Engineer: The target is a SpoIIAA-like protein from Pontibacter, with this sequence: MNLQNIEKALELDFVTIRYSPDQKMFWGNWRGNIPSKPLREAMHFASQFIMDNEVELVMVDYTFMLPPSLQDQNWIATHSAAILQHSKLKRVANVMGSDIFQQISIETINEIAYKFPLPFKSRDFMFRDDAQEWLFNTDS

The starting minibinder is: NEEFDEEEEEEEYKRDYRRERDRQAADYRKYIKQQYRGAREEEGEDDDDDDDDDVSEEALDAAMARFERMFRRRSEELHAHKIAKLRAAQ

Predicted complex (target, then binder):
Amino acid sequence: MNLQNIEKALELDFVTIRYSPDQKMFWGNWRGNIPSKPLREAMHFASQFIMDNEVELVMVDYTFMLPPSLQDQNWIATHSAAILQHSKLKRVANVMGSDIFQQISIETINEIAYKFPLPFKSRDFMFRDDAQEWLFNTDS
Amino acid sequence: NEEFDEEEEEEEYKRDYRRERDRQAADYRKYIKQQYRGAREEEGEDDDDDDDDDVSEEALDAAMARFERMFRRRSEELHAHKIAKLRAAQ
């Protein structure tokens, strides 16, 4: 992946978001045990940023993030899907660590979110390189 | 540089799978019960607990079924990847 003009969209202790306007690509790296309020605020910022900048490709790396509460999982899924169903997103790659609890929490979020008519395909990966290859290997 | 025994690898996988599944399932069950208990404490302040429709048993069964599905999928993918690597090294 050869990215130019990478911008810092958000930098907090628990999340780093970068954006490439040339690629219309967003990267989120999330980490730690994030309290509910800042988690929800950052998730809202991310969804709104994706809308405002007409982001098409997303990689979200959860490798070092602890699973949120069940209430936060439900809120994230419904809140983000309600906004992102109107987005320009084409593909979202979720990069996950080896922790099964984290993997289950992401699957739970996806199951709830896909009850909305989302315009993008979502796929889970264990490795960033595979996610990157999938995001940029668009046919047709 | 050593030949691998595919039958031995499969037996090891099956033994490790059940052990890890059972261990992680127990941990996950504890985690999910903690999550439901937290939600009930926020919701209920009285001791009238005929409200068993918070589906602790049904919700728990669904959560454990999801755990089983995810654990199997991940384990099968990792094992297939390991076998492919070992075959390529022959």

Analyst: The structures and the binding outcomes drawn from them are all computed, not measured.

Engineer: What does Y31A, in the binder's first helix, do?

Analyst: It is predicted to weaken binding. The binder's Tyr31 rests against the target's Phe101 and hydrogen bonds to the target backbone at Pro68. Alanine's methyl group probably replaces neither interaction, and the model cannot place this design reliably. The start remains the working design.

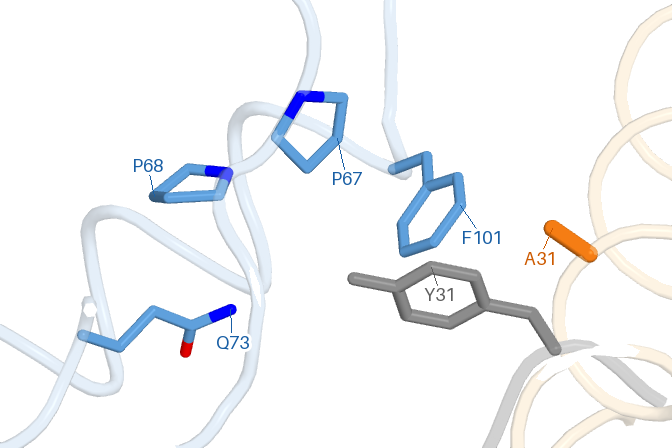
Y31A is shown with target Pro67, Pro68, Gln73 and Phe101, the old side chain in gray, the new one in orange and the target's residues in blue. Here and below, any dashes link polar atoms that lie close in one sampled model; a bond that most other predictions lack is treated as absent in the text.

Engineer: What about K30E in the first helix together with E77T in the second?

Analyst: That is a predicted gain. Binder position 30 has no lasting contact with the target before or after. Glu77 has none either, but Thr77 meets the target's Met126, while the binder's Ile32 loses touch with target Leu70. Threonine's methyl group may suit methionine better than a carboxylate does, though neither replacement can take sole credit. Both enter the working design.

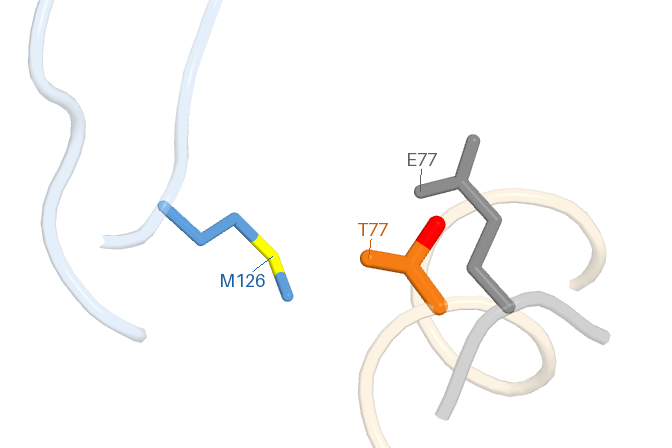
E77T is shown beside the target's Met126.

Engineer: How do Y28F and A39L, both in the first helix, fare?

Analyst: Predicted binding is weaker. The binder's Phe28 lies against target Phe101 and Ile104 as tyrosine does, and Leu39 makes fuller contact with target Gln71, which alanine only grazes. Elsewhere, the binder's Arg69 loses its salt bridge to target Glu107. Added packing is no guarantee of a gain, and this pair alone cannot show which replacement is responsible. Neither is kept.

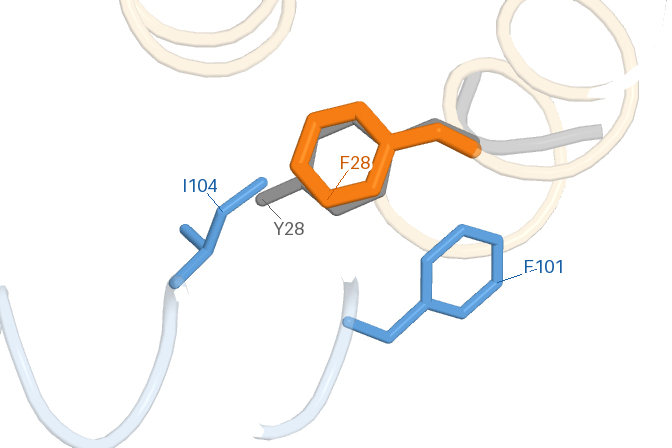
Y28F is shown with the target's Phe101 and Ile104.

Engineer: And D27F, in the same helix?

Analyst: It gives a predicted loss and is dropped. An aromatic ring could in principle stack on the target's Phe101, but the binder's Phe27 only brushes it, just as aspartate does. Meanwhile, binder Arg66 loses a hydrogen bond to target Thr108, and binder Arg74 stops packing against target Ser98. The ring may disturb the fit without adding useful contact.

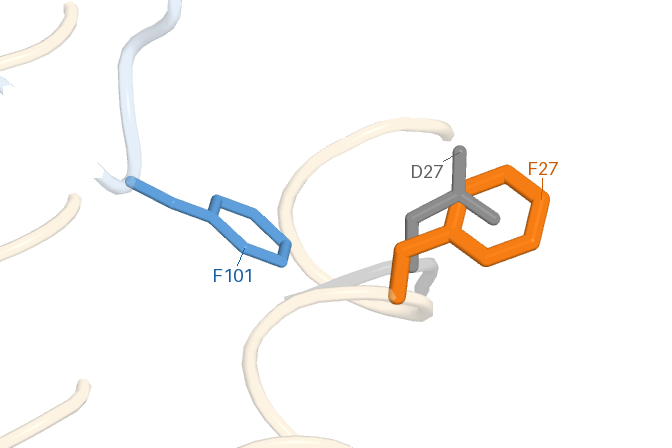
D27F is shown with the target's Phe101.

Engineer: What happens with M70L in the second helix?

Analyst: The design is less likely to bind, by the model. The binder's Met70 lies across Gln103, Ile104 and Glu107 on a target helix. Leucine keeps Ile104 and Glu107 but misses Gln103. Both side chains are hydrophobic, so methionine's longer, more flexible shape is probably what matters. Met70 stays.

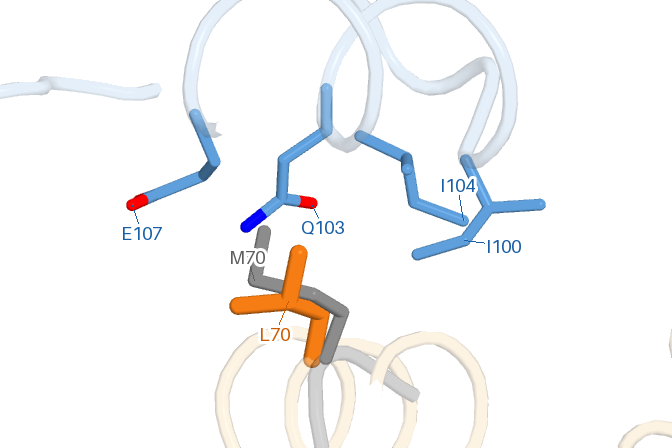
M70L is shown with the target's Ile100, Gln103, Ile104 and Glu107.

Engineer: Back in the first helix, what does Y28H do?

Analyst: It is predicted to diminish binding sharply. Where the binder's Tyr28 sits against target Phe101 and Ile104, the histidine design has no dependable placement at all. A smaller, more polar ring is probably a poor cover for this hydrophobic patch, and the working design keeps tyrosine.

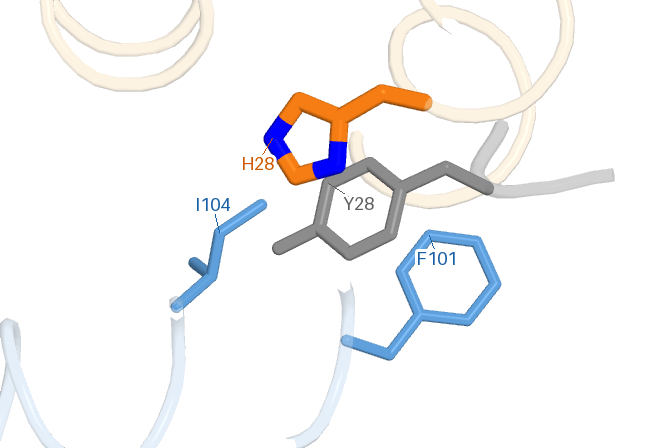
Y28H is shown with the target's Phe101 and Ile104.

Engineer: Suppose Y36F in the first helix comes with F67M in the second?

Analyst: The predicted loss is large, and both are discarded. In the working design, Tyr36 contacts target Leu70, and Phe67 contacts target Ile100 and Ile104. With a hydroxyl gone from one site and a ring from the other, the binder's position becomes uncertain. Keeping both sites hydrophobic is apparently not enough, though either replacement could be the cause.

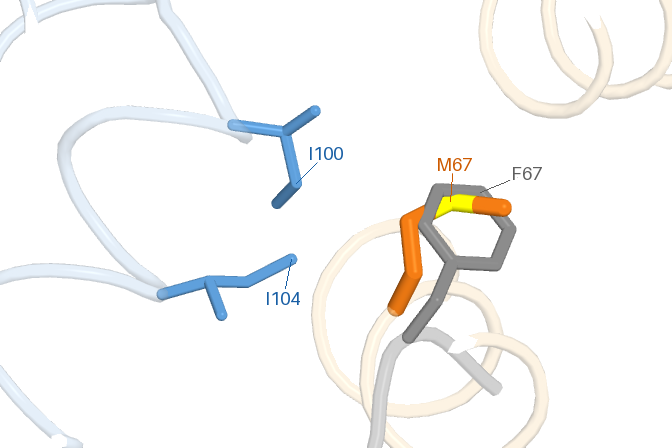
F67M is shown with the target's Ile100 and Ile104.

Engineer: How about Y31I with F67I, again one in each helix?

Analyst: Predicted binding is far weaker. The binder gives up the Tyr31 ring against target Phe101 and the Phe67 ring against target Ile100 and Ile104, and no convincing complex emerges. Isoleucine is shorter and branches near the backbone, so it may fill these spaces poorly. The two effects cannot be separated, and both rings stay.

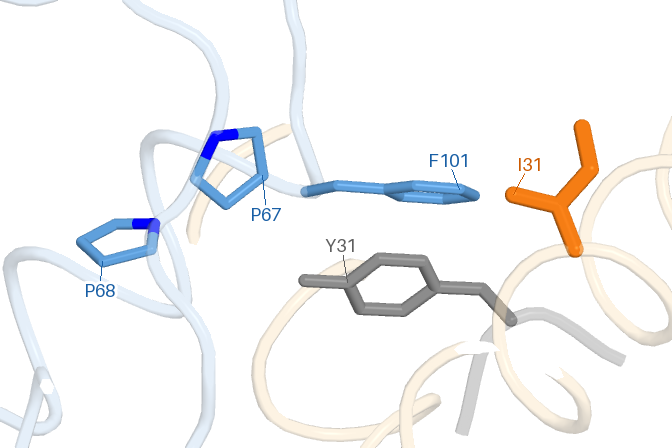
Y31I is shown with target Pro67, Pro68 and Phe101, with the variant laid onto the earlier design's pose.

Engineer: What does L78F do, further along the second helix?

Analyst: It makes the design much less likely to bind, by the model. The binder's Leu78 nestles against target Met126, whereas with phenylalanine the model finds no trustworthy arrangement. The site may lack room for a broad, rigid ring. Leucine is retained.

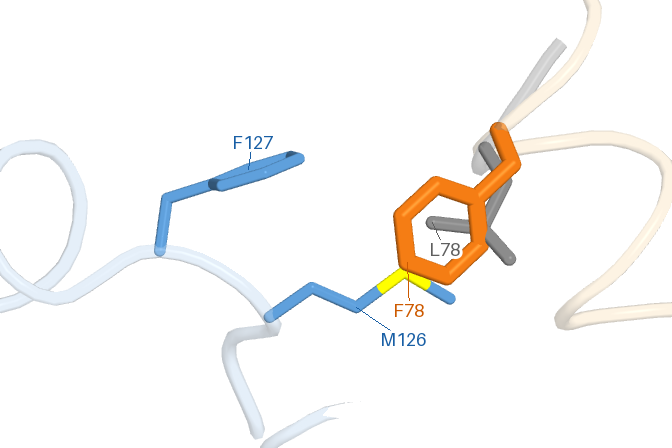
L78F is shown with the target's Met126 and Phe127.

Engineer: And Y36N in the first helix?

Analyst: That brings a large predicted loss and is set aside. The binder's Tyr36 offers a broad surface to target Leu70. Asparagine is short and polar, probably ill suited to covering a leucine, and the model cannot settle on how this design docks.

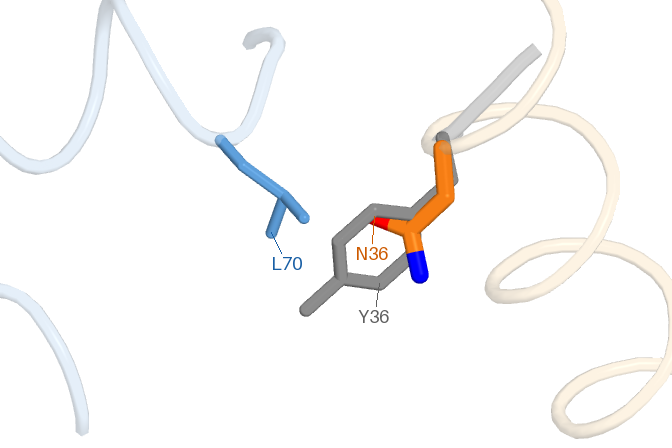
Y36N is shown with target Leu70, with the variant laid onto the earlier design's pose.

Engineer: What about Y36K at the same position?

Analyst: It is predicted to weaken binding, though less severely than asparagine. The binder's Lys36 only skims target Leu70. Lysine's run of methylene groups may supply a little of the nonpolar surface that the ring provides. Tyr36 stays in the working design.

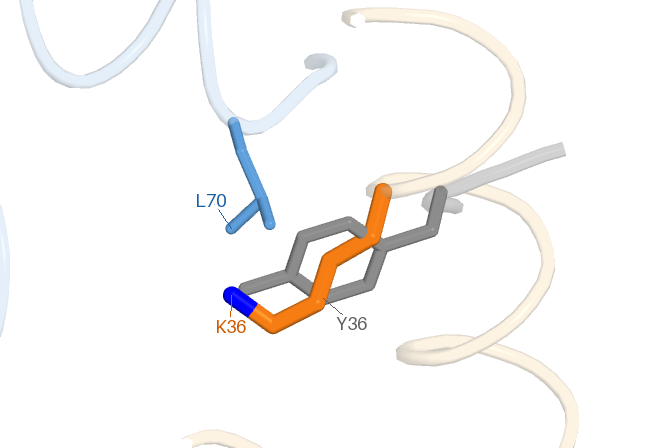
Y36K is shown beside the target's Leu70.

Engineer: How does L78Y in the second helix fare?

Analyst: Predicted binding is much weaker, so it is not kept. The binder's Leu78 contact with target Met126 gives way to an uncertain complex. Tyrosine and phenylalanine fare alike here, which suggests that the trouble is the ring's bulk or shape more than the hydroxyl.

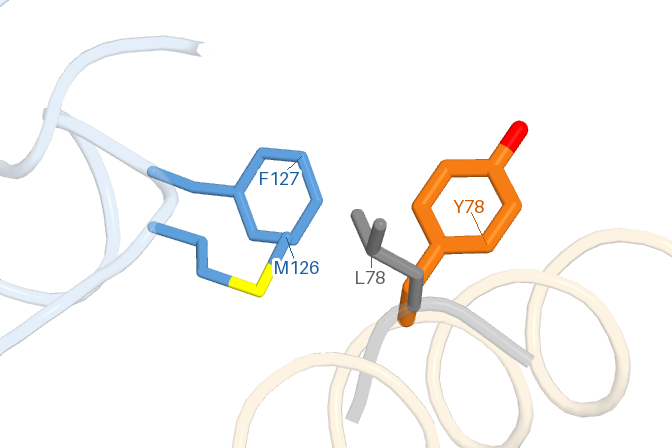
L78Y is shown with the target's Met126 and Phe127.

Engineer: What comes of E43P, late in the first helix?

Analyst: Predicted binding is essentially unchanged. Neither glutamate nor proline at binder position 43 holds a contact with the target. Proline often disrupts helices, but may be tolerated this far along and away from the interface. The salt bridge from binder Arg69 to target Glu107 disappears, so losing it need not be costly. The working design keeps Glu43.

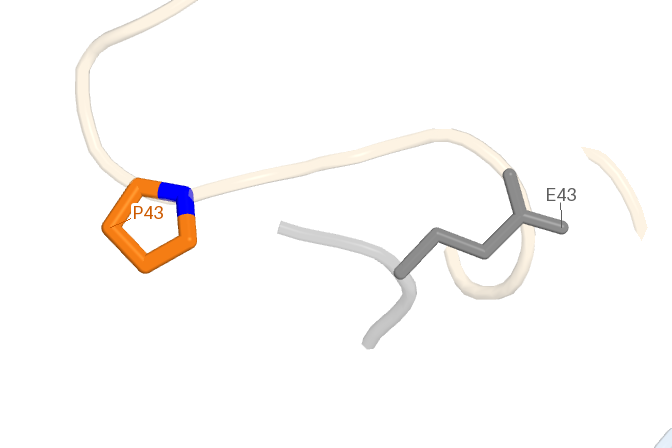
E43P is shown with the old binder laid onto the new pose and no target residue near enough to draw.

Engineer: What does Y28F do on its own?

Analyst: It gives a predicted loss even without A39L. The binder's Phe28 still contacts target Phe101 and Ile104, and binder Arg74 gains a hydrogen bond to the target backbone at Gly97. The contacts therefore don't explain the result. Tyrosine's hydroxyl seems to matter, and Tyr28 is retained.

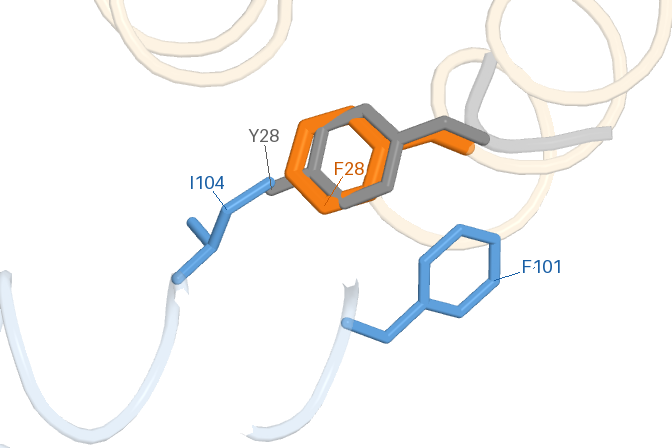
Y28F is shown beside the target's Phe101 and Ile104.

Engineer: And Q24L, one turn earlier in that helix?

Analyst: It is predicted to boost binding. The binder's Gln24 makes only glancing contact with target Ile100 and Phe101, whereas leucine settles against Ile100. Matching a nonpolar side chain to this nonpolar patch plausibly outweighs the losses elsewhere: binder Arg66's hydrogen bond to target Thr108 and binder Arg74's packing against target Ser98. Q24L joins the working design.

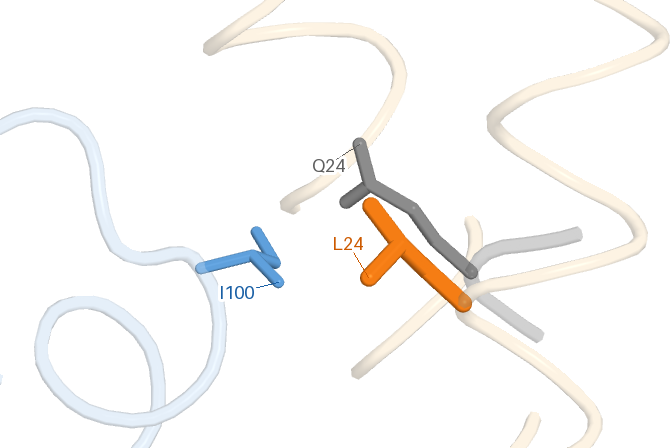
Q24L is shown beside the target's Ile100.

Engineer: What about Q35D in the first helix with L78P in the second?

Analyst: The pair is predicted to weaken binding greatly. The binder's Gln35 touches target Leu70 and hydrogen bonds to its backbone, while binder Leu78 contacts target Met126. The new design has no reliable placement. Aspartate is shorter and lacks glutamine's hydrogen bond donor, and proline may kink the helix, so either could be responsible. Neither is carried forward.

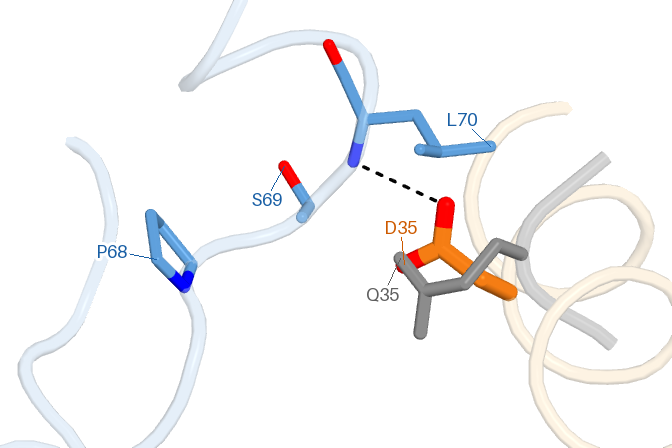
Q35D is shown with the target's Pro68, Ser69 and Leu70.

Engineer: What does R66K in the second helix do?

Analyst: Predicted binding is stronger. Like arginine, the binder's Lys66 lies against target Ile104 and forms a salt bridge with target Glu111. It also restores the hydrogen bond to target Thr108, and binder Arg74 again packs against target Ser98. Lysine's compact tip may fit better here while preserving the positive charge. The working design takes R66K.

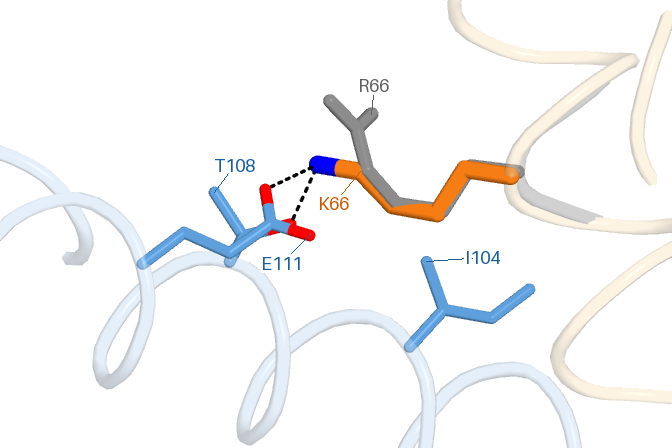
R66K is shown with the target's Ile104, Thr108 and Glu111.

Engineer: Which design is best overall?

Analyst: The one carrying Q24L, K30E, R66K and E77T, a large predicted gain over the start with a confidently modelled interface. Its sequence is: NEEFDEEEEEEEYKRDYRRERDRLAADYREYIKQQYRGAREEEGEDDDDDDDDDVSEEALDAAMAKFERMFRRRSETLHAHKIAKLRAAQ

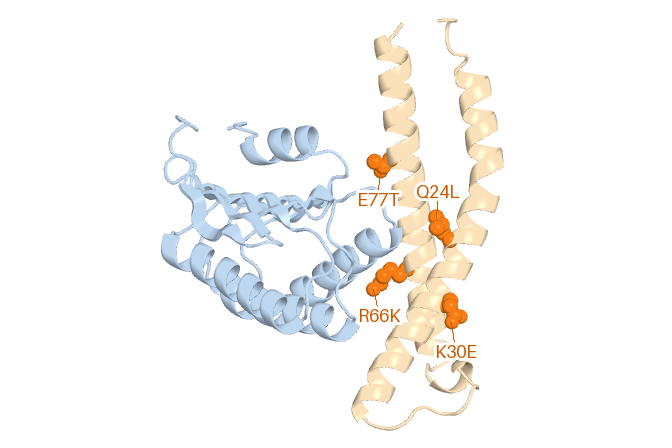
The whole final complex is shown with the target in pale blue, the binder in pale orange and the side chains that differ from the start as orange spheres.

Engineer: So what does this target want from a binder?

Analyst: The predictions favor well-fitted nonpolar cover for the target's Ile100, Phe101 and Ile104. The binder supplies it with Leu24, the rings of Tyr28, Tyr31 and Phe67, and a flexible Met70. On one side, binder Gln35 and Tyr36 meet target Leu70. On the other, binder Thr77 and Leu78 meet target Met126, and binder His81 meets target Phe127. The evidence for Gln35, Phe67 and Thr77 is less direct, since they change only in paired replacements.

Around that core, the modelled interface pairs positive side chains with the target's acidic ones: binder Lys66 with target Glu111, binder Arg69 with target Glu107 and Glu111, and binder Arg73 with target Glu107 and Asp124. The binder's Arg74 adds a hydrogen bond to the target backbone at Ser98.

On the binder, the predictions argue against removing the rings at 31 and 36, putting an aromatic ring at 78 or phenylalanine at 27, and even conservative replacements such as Y28F and M70L. They favor keeping those shapes, with leucine at 24 to extend the hydrophobic contact and lysine at 66 to serve its polar edge.